Mutations in a minibinder against a Coraliomargarita sinensis protein

A phenylalanine one residue from the end of the target chain sits amid several side chains of the starting binder. The target is a soluble ligand binding domain-containing protein from Coraliomargarita sinensis, possibly a single domain of it, and the binder is an 83-residue miniprotein. All structures and binding effects described here are predicted by computation, and none has been measured in a laboratory.

Target sequence: MVTVLGHGVVEGKEGHYYFKTGYTLRQLLTDGTVELIKYPARVIRIQRESDKKKIISVDRKKLIEDPNIDGFTLKEGDIIYITEPFL

Starting binder sequence: HELDVTITRDKDGDLEFYAYVRKDRREYKLNPAYGEDGETVDFWPEDDPNKSLPATYDKKKDTYTFRYKDKNGNEVYIPVKPQ

Predicted starting complex, target first:
Amino acid sequence: MVTVLGHGVVEGKEGHYYFKTGYTLRQLLTDGTVELIKYPARVIRIQRESDKKKIISVDRKKLIEDPNIDGFTLKEGDIIYITEPFL
Amino acid sequence: HELDVTITRDKDGDLEFYAYVRKDRREYKLNPAYGEDGETVDFWPEDDPNKSLPATYDKKKDTYTFRYKDKNGNEVYIPVKPQ
Repeated sequence: MVTVLGHGVVEGKEGHYYFKTGYTLRQLLTDGTVELIKYPARVIRIQRESDKKKIISVDRKKLIEDPNIDGFTLKEGDIIYITEPFL
Repeated sequence: HELDVTITRDKDGDLEFYAYVRKDRREYKLNPAYGEDGETVDFWPEDDPNKSLPATYDKKKDTYTFRYKDKNGNEVYIPVKPQ
């Protein structure tokens, strides 16, 4: 189970998402599971349960558009922040 | 430019990031989140984690290049070195 949060997610679609082992962030973003607002932030932040002090950044555009980039395998307890541009 | 970024070092040598935003006429302290690719960095104001200011870090030049879209939709790039 992962948690998807942030104002880049359509109202009412924040929450917990279940997945099979090996499921990736690329899949989560492209298979219709999570609905995003029209102009979400380009970079996604991820907090892992194994190291809660470290926030990982993933470039959403590169992740979706470049098949040679690792799809970012999700782990149990991941918190995925999808936010809005500051400017 | 709408955005003016300053990168300084604290007493322990750790980097601190500040953004002055002209429309707000105030300064924001930024927190970084680094990508595993060694180049991607996201910043957010410490008091508003629902915002994102992306940058690319160039290790050879020790330079952070911040990017945002202006009122006309054009990408603006602001290279900044730590002081």

The site runs from that residue, Phe86, and its neighbor Leu87, past Arg45, to the target strand containing Ser57. Each step mutates the parent, meaning the best design so far, and is compared with it.

The first step is N50S. Binder Asn50 lies in a loop, resting against target His7, hydrogen bonding to its backbone and pairing main chains with target Glu84. The mutation is predicted to be severely damaging. The model cannot place the binder with confidence, so the new contacts are unknown. Serine may be too short to supply the same hydrogen bond.

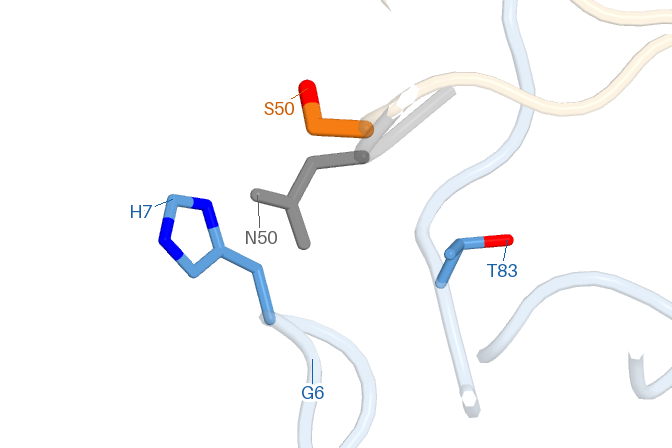
N50S near target Gly6, His7 and Thr83, with the old side chain in gray, the new one in orange and target residues in blue. Each close-up shows one of several predicted models, with close polar atoms joined by dashes; only those that persist from model to model count as bonds in the text.

V21I enlarges a side chain in the binder's second strand that contacts target Phe86 and Leu87. It is predicted to be tolerated, with no real gain, and the parent stays. Isoleucine keeps the same partners, suggesting room for an extra carbon but little use for it.

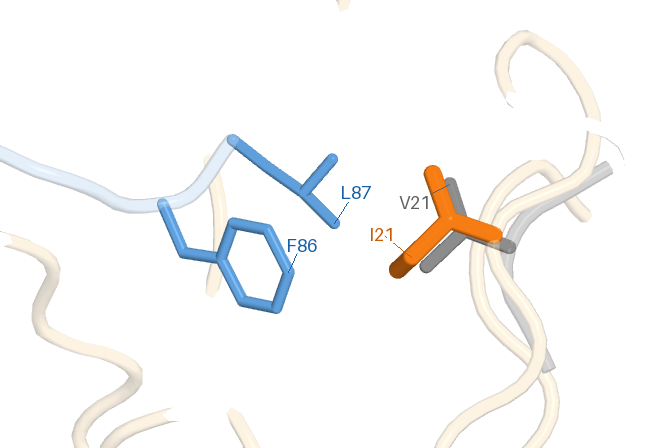
V21I beside target Phe86 and Leu87.

L53I replaces a leucine in the binder's fifth strand that lies against target Phe86. By the model, this variant is far less likely to bind. No reliable arrangement of the complex emerges. The two residues are equally large and similarly hydrophobic, so the fit probably depends on where the side chain branches.

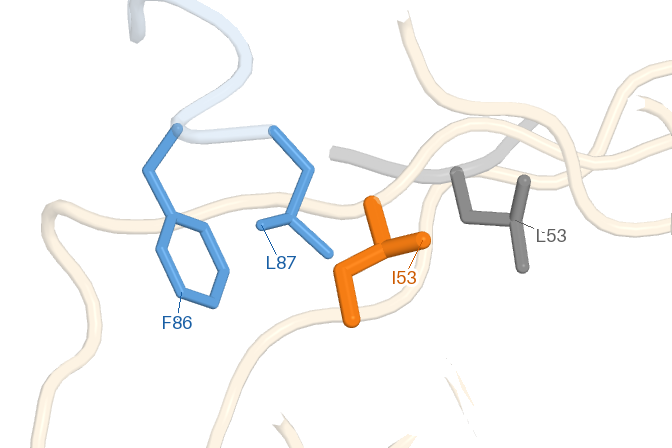
L53I near target Phe86 and Leu87.

N50L returns to the binder asparagine that meets target His7 and Glu84. The substitution is expected to hurt badly, and the binder's placement again becomes uncertain. Leucine approximates asparagine in size but has no side-chain hydrogen bonding. Together with serine, it suggests that this position needs both the reach and the polarity of the amide.

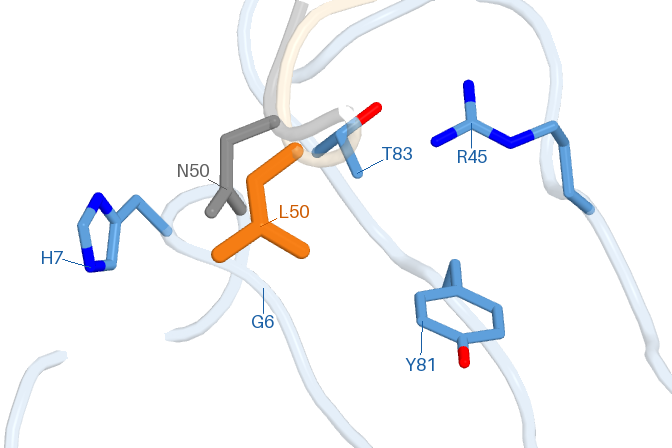
N50L among target Gly6, His7, Arg45, Tyr81 and Thr83.

R67Y acts on the binder's sixth strand, where Arg67 forms a salt bridge with target Asp59 but also presses against the like-charged target Arg42. The mutation is predicted to be advantageous, and this design becomes the parent. Tyr67 only grazes Arg42, while binder Asp37 gains a salt bridge to target Lys62. Relief from charge repulsion plausibly outweighs the lost pairing with Asp59.

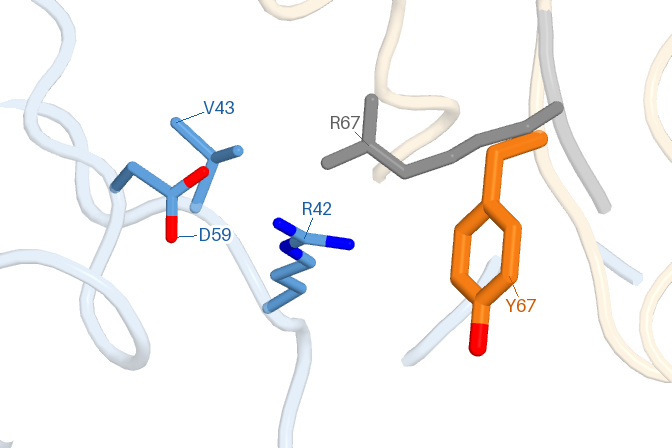
R67Y near target Arg42, Val43 and Asp59.

Y34W enlarges an aromatic residue in the binder's third strand whose main chain hydrogen bonds with that of target Ser57. It is expected to make little difference and is not carried forward at this step. Tryptophan preserves the bond, as might be expected for a backbone contact, although binder Glu39 loses a salt bridge with target Lys62.

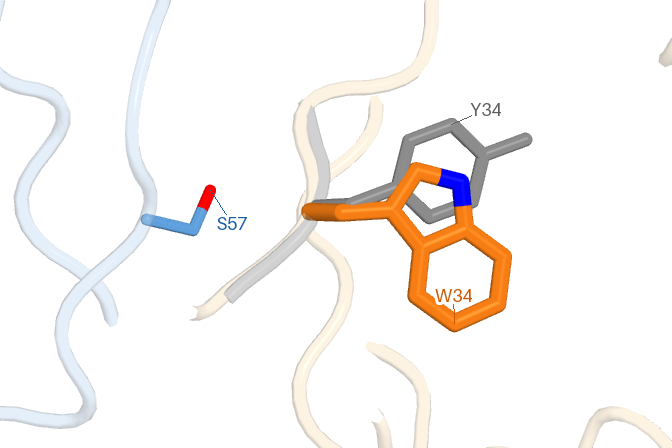
Y34W beside target Ser57.

L53F puts an aromatic ring in place of the binder leucine adjoining target Phe86. The prediction is that this is highly damaging. The ring still meets Phe86, and binder Glu2 reaches target Leu87, but binder Val21, Glu36 and Trp44 lose contact with target Leu87, Ile56 and Ile55, respectively. The ring may push the surfaces out of alignment. As with isoleucine, hydrophobicity alone seems unable to replace leucine's shape.

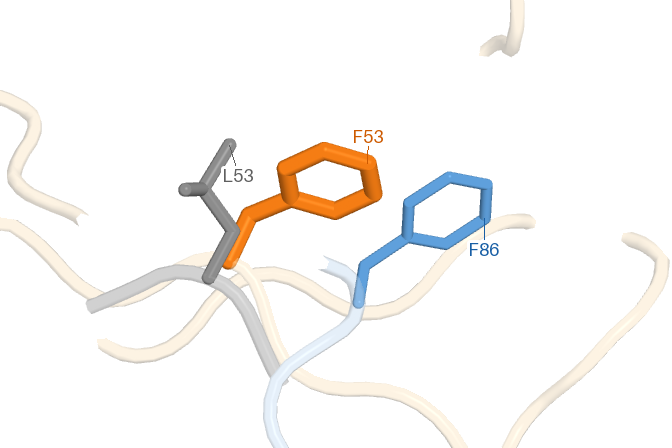
L53F beside target Phe86.

G35T adds a side chain to a binder loop position that only brushes target Ser57. The resulting design is much less likely to bind, by the model. Thr35 contacts target Val43 and Asp59, but binder Ala33 and Tyr34 lose their backbone hydrogen bonds to Ser57, and Ala33 leaves target Ile55. Glycine probably allows a close approach that threonine obstructs.

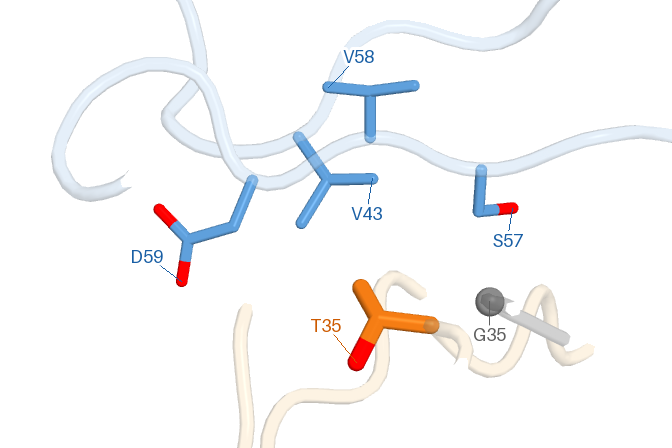
G35T among target Val43, Ser57, Val58 and Asp59.

P32V changes a proline in the binder's third strand that has no lasting contact with the target. This is expected to help, and the mutation joins R67Y in the parent. Valine also makes no steady contact, but binder Thr40 now rests against target Ser57. The effect is presumably indirect: valine suits a strand better than proline and may steady the adjacent binding segment.

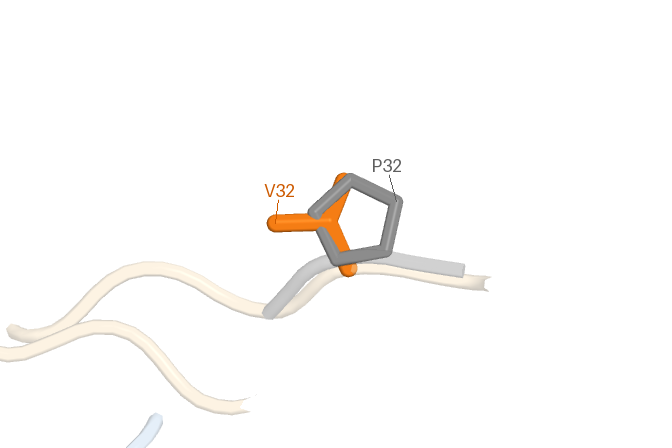
P32V, with no target residue close enough to be drawn.

A33Y replaces the small binder residue that touches target Ile55 and hydrogen bonds through its backbone to target Ser57. The model predicts heavy damage. Tyrosine contacts Ile55 and bonds to its backbone, but both binder residues 33 and 34 lose their bonds to Ser57. Binder Glu36 also parts from target Ile56, and binder Thr40 from target Val43. The large ring likely holds the strands apart.

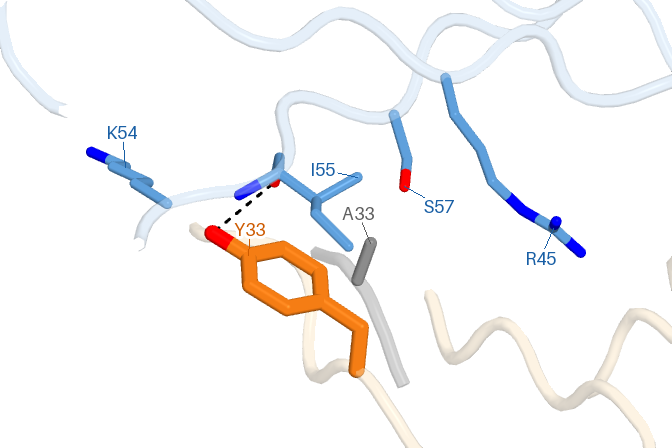
A33Y among target Arg45, Lys54, Ile55 and Ser57.

T40H alters the binder's fourth strand, where threonine nestles against target Val43, Ser57 and Asp59. Histidine is expected to hurt greatly. It lies against target Ser57 and Val58 and bonds to the Ser57 backbone, while binder Ala33 and Tyr34 lose their bonds to that serine and binder Glu36 leaves target Ile56. Again, added bulk appears to make local contacts at the expense of strand pairing.

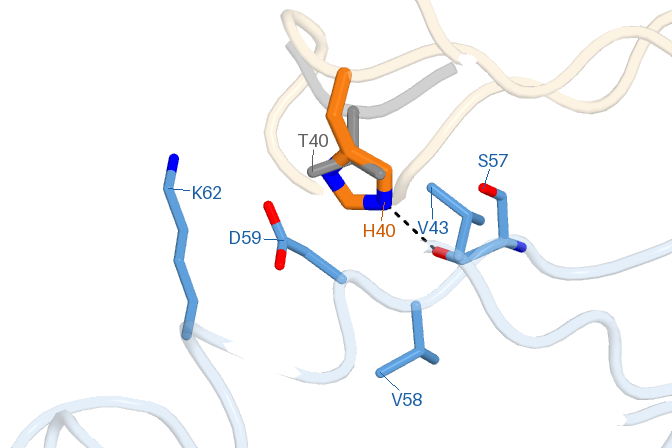
T40H among target Val43, Ser57, Val58, Asp59 and Lys62.

V41R introduces a long, charged side chain at the next binder position, where valine has only glancing contact with target Val43 and Ser57. Binding becomes far less likely in the model. Arginine is just as peripheral, yet binder Glu36, Glu39 and Thr40 lose their respective contacts with target Ile56, Lys62 and Asp59. Its own contacts do not explain this, though valine may support the binder's fold.

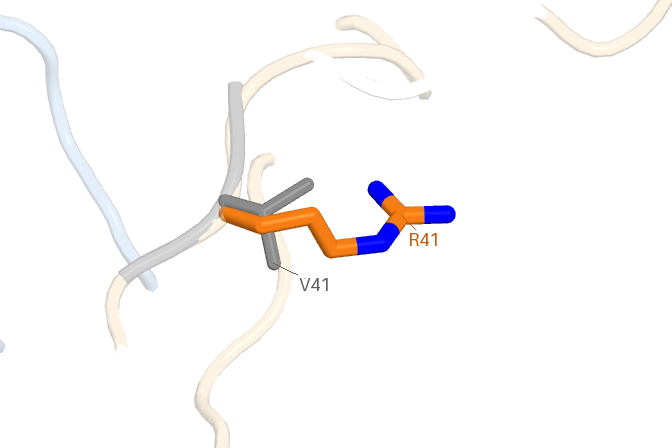
V41R, with no target residue near enough to appear.

Y34W is now made in the parent containing Val32, again replacing the binder tyrosine that pairs main chains with target Ser57. Here it is predicted to be advantageous, and it enters the parent. The backbone bond persists, while binder Asp37 loses its salt bridge to target Lys62, so the contacts offer no explanation. The contrast with the earlier result may reflect an influence of Val32 or variability in the predictions.

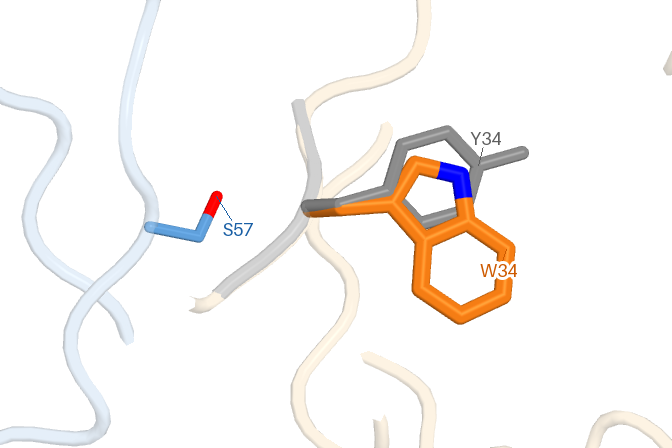
Y34W in the Val32 parent, beside target Ser57.

E36I substitutes a hydrophobic residue for the binder loop glutamate that leans on target Ile56. The change is expected to hurt, and the parent is retained. Isoleucine makes only marginal contact with target Ile56 and Ser57, and binder Thr40 draws away from Ser57. The longer, more flexible glutamate may reach this surface more easily.

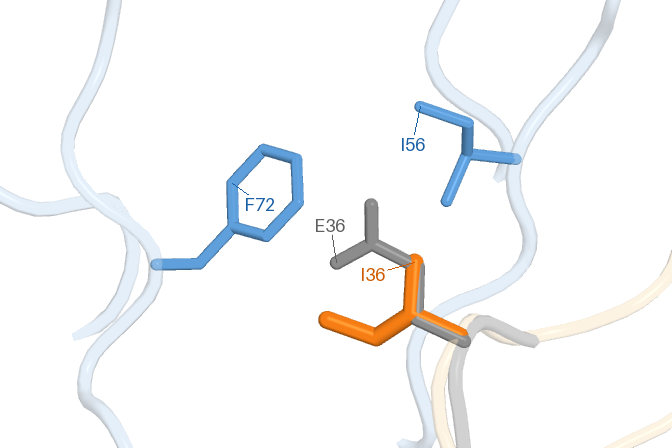
E36I near target Ile56 and Phe72.

A33S adds a hydroxyl to the binder alanine that contacts target Ile55 and Ser57. This design is less likely to bind, by the model. Serine keeps those interactions and adds a hydrogen bond to Ser57, but binder Asp42 no longer lies snugly against target Arg45, nor binder Pro54 against target Val43. Considered with tyrosine, the result suggests a tight space best filled by a small nonpolar group.

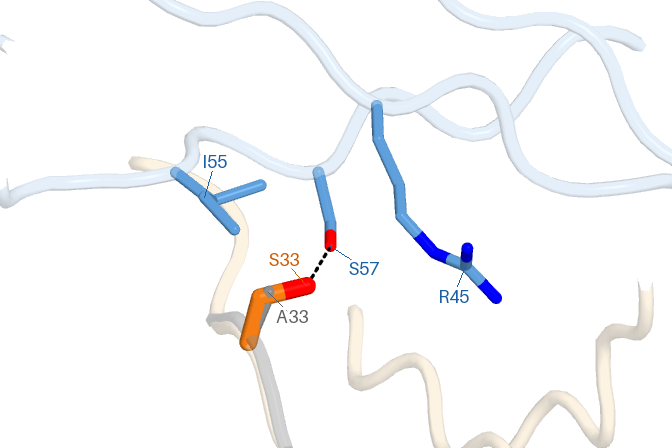
A33S among target Arg45, Ile55 and Ser57.

P54N replaces a proline in the binder's fifth strand that sits against target Val43. It is predicted to be damaging. Asparagine bonds to the backbone of target Arg42, and binder Glu36, Tyr67 and Lys69 form new interactions with target Lys54, Arg42 and Tyr39, respectively. However, binder Ala33 and Trp34 lose their bonds to target Ser57, and Ala33 leaves target Ile55. The binder appears to shift, suggesting that proline helps fix its position.

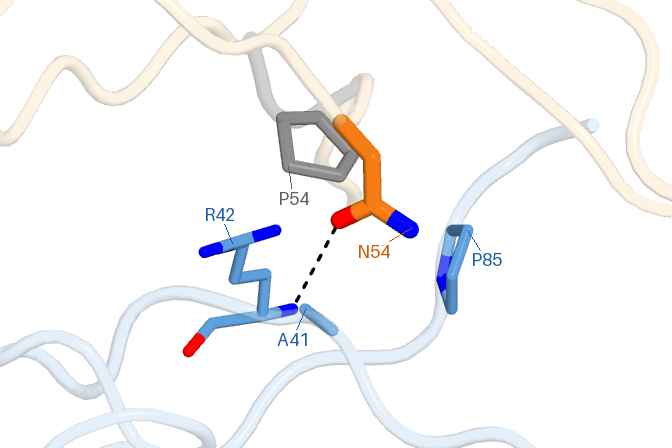
P54N near target Ala41, Arg42 and Pro85, with the old binder overlaid on the new pose.

P45Q exchanges the binder's fourth-strand proline, which adjoins target Phe86, for a flexible polar residue. The model expects this to hurt. Glutamine scarcely reaches Phe86, binder Tyr28 loses contact with that ring, and binder Val21 parts from target Leu87. The salt bridge from binder Asp37 to target Lys62 returns, but apparently cannot offset a looser hydrophobic cluster.

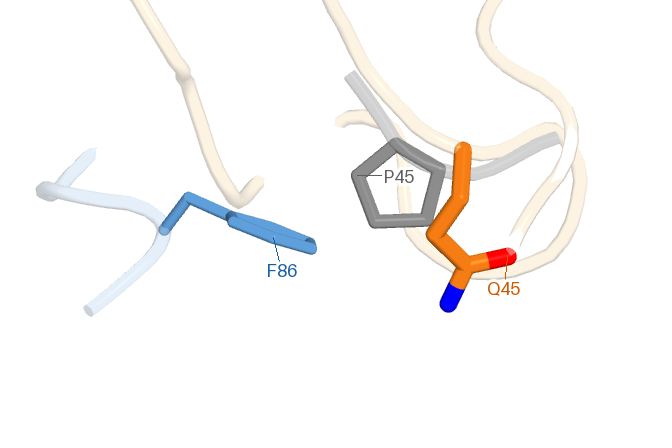
P45Q beside target Phe86.

D42N removes the charge from binder Asp42, which contacts target Val43 and forms a salt bridge with target Arg45. The neutral variant is less likely to bind, according to the model. Asparagine retains only the Val43 contact, and binder Thr40 leaves target Ser57. Binder Ser52 gains hydrogen bonds to target Arg45 and Thr83, and binder Asp37 pairs with target Lys62. Because the shape changes so little, the lost charge is the probable cause.

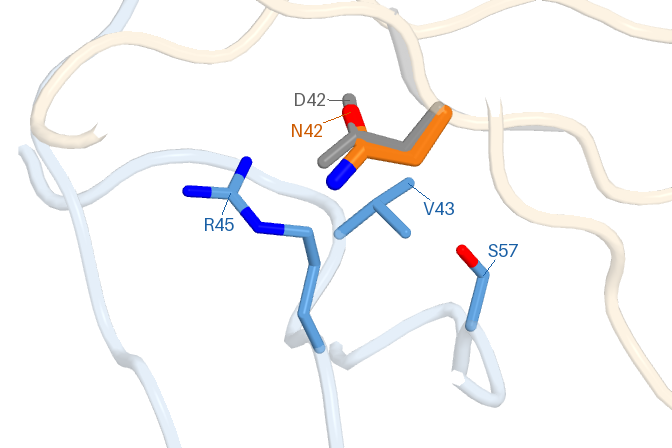
D42N among target Val43, Arg45 and Ser57.

P45G removes the binder proline ring that lies against target Phe86. This mutation is predicted to be damaging. Glycine leaves only faint contact with Phe86, although binder Asp37 again pairs with target Lys62. Both replacements tested here suggest that proline supplies a compact nonpolar surface, and perhaps useful rigidity.

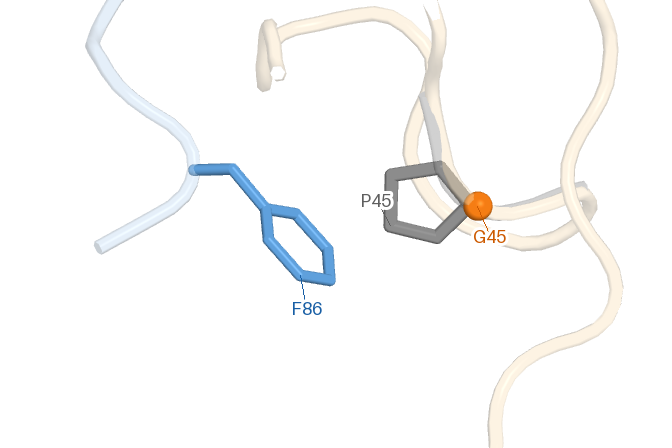
P45G beside target Phe86.

The best design overall carries R67Y, P32V and Y34W. It is far more likely to bind than the starting design, by the model, and its interface is predicted with confidence.

Final binder sequence: HELDVTITRDKDGDLEFYAYVRKDRREYKLNVAWGEDGETVDFWPEDDPNKSLPATYDKKKDTYTFYYKDKNGNEVYIPVKPQ

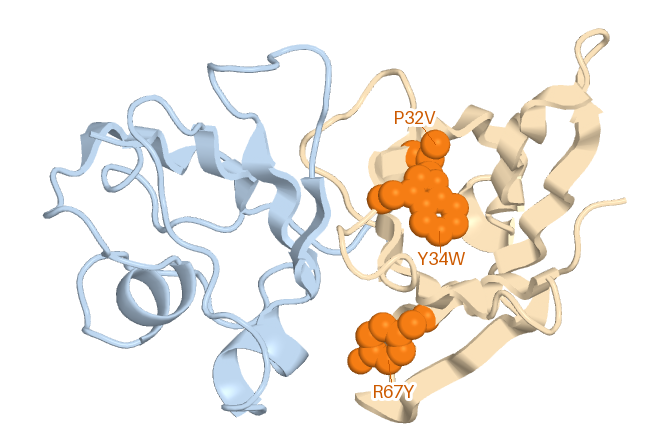
The final complex, with the target in pale blue, the binder in pale orange and side chains that differ from the start as orange spheres.

The predictions favor a closely fitted hydrophobic cradle for target Phe86 and Leu87. Binder Leu3, Val21, Tyr28, Pro45, Leu53 and Tyr68 provide it, with leucine preferred at 53, proline at 45, and either valine or isoleucine at 21. Nearby, binder Asn50 offers an amide to the target His7 backbone, and binder Asp42 offers a negative charge to target Arg45. Beside target Arg42, a neutral tyrosine at binder position 67 is favored over another arginine.

Along target Ser57, the predictions favor preserving the backbone hydrogen bonds from binder residues 33 and 34. This calls for compact Ala33, Gly35 and Thr40, with Val32, Val41 and Pro54 in apparent supporting roles. Glutamate is preferred at binder position 36, and tryptophan at 34 shows a benefit only in the design containing Val32. The changes to avoid are those that crowd this strand, loosen the cradle around target Phe86 or neutralize the acidic partner of target Arg45, even when they add contacts elsewhere.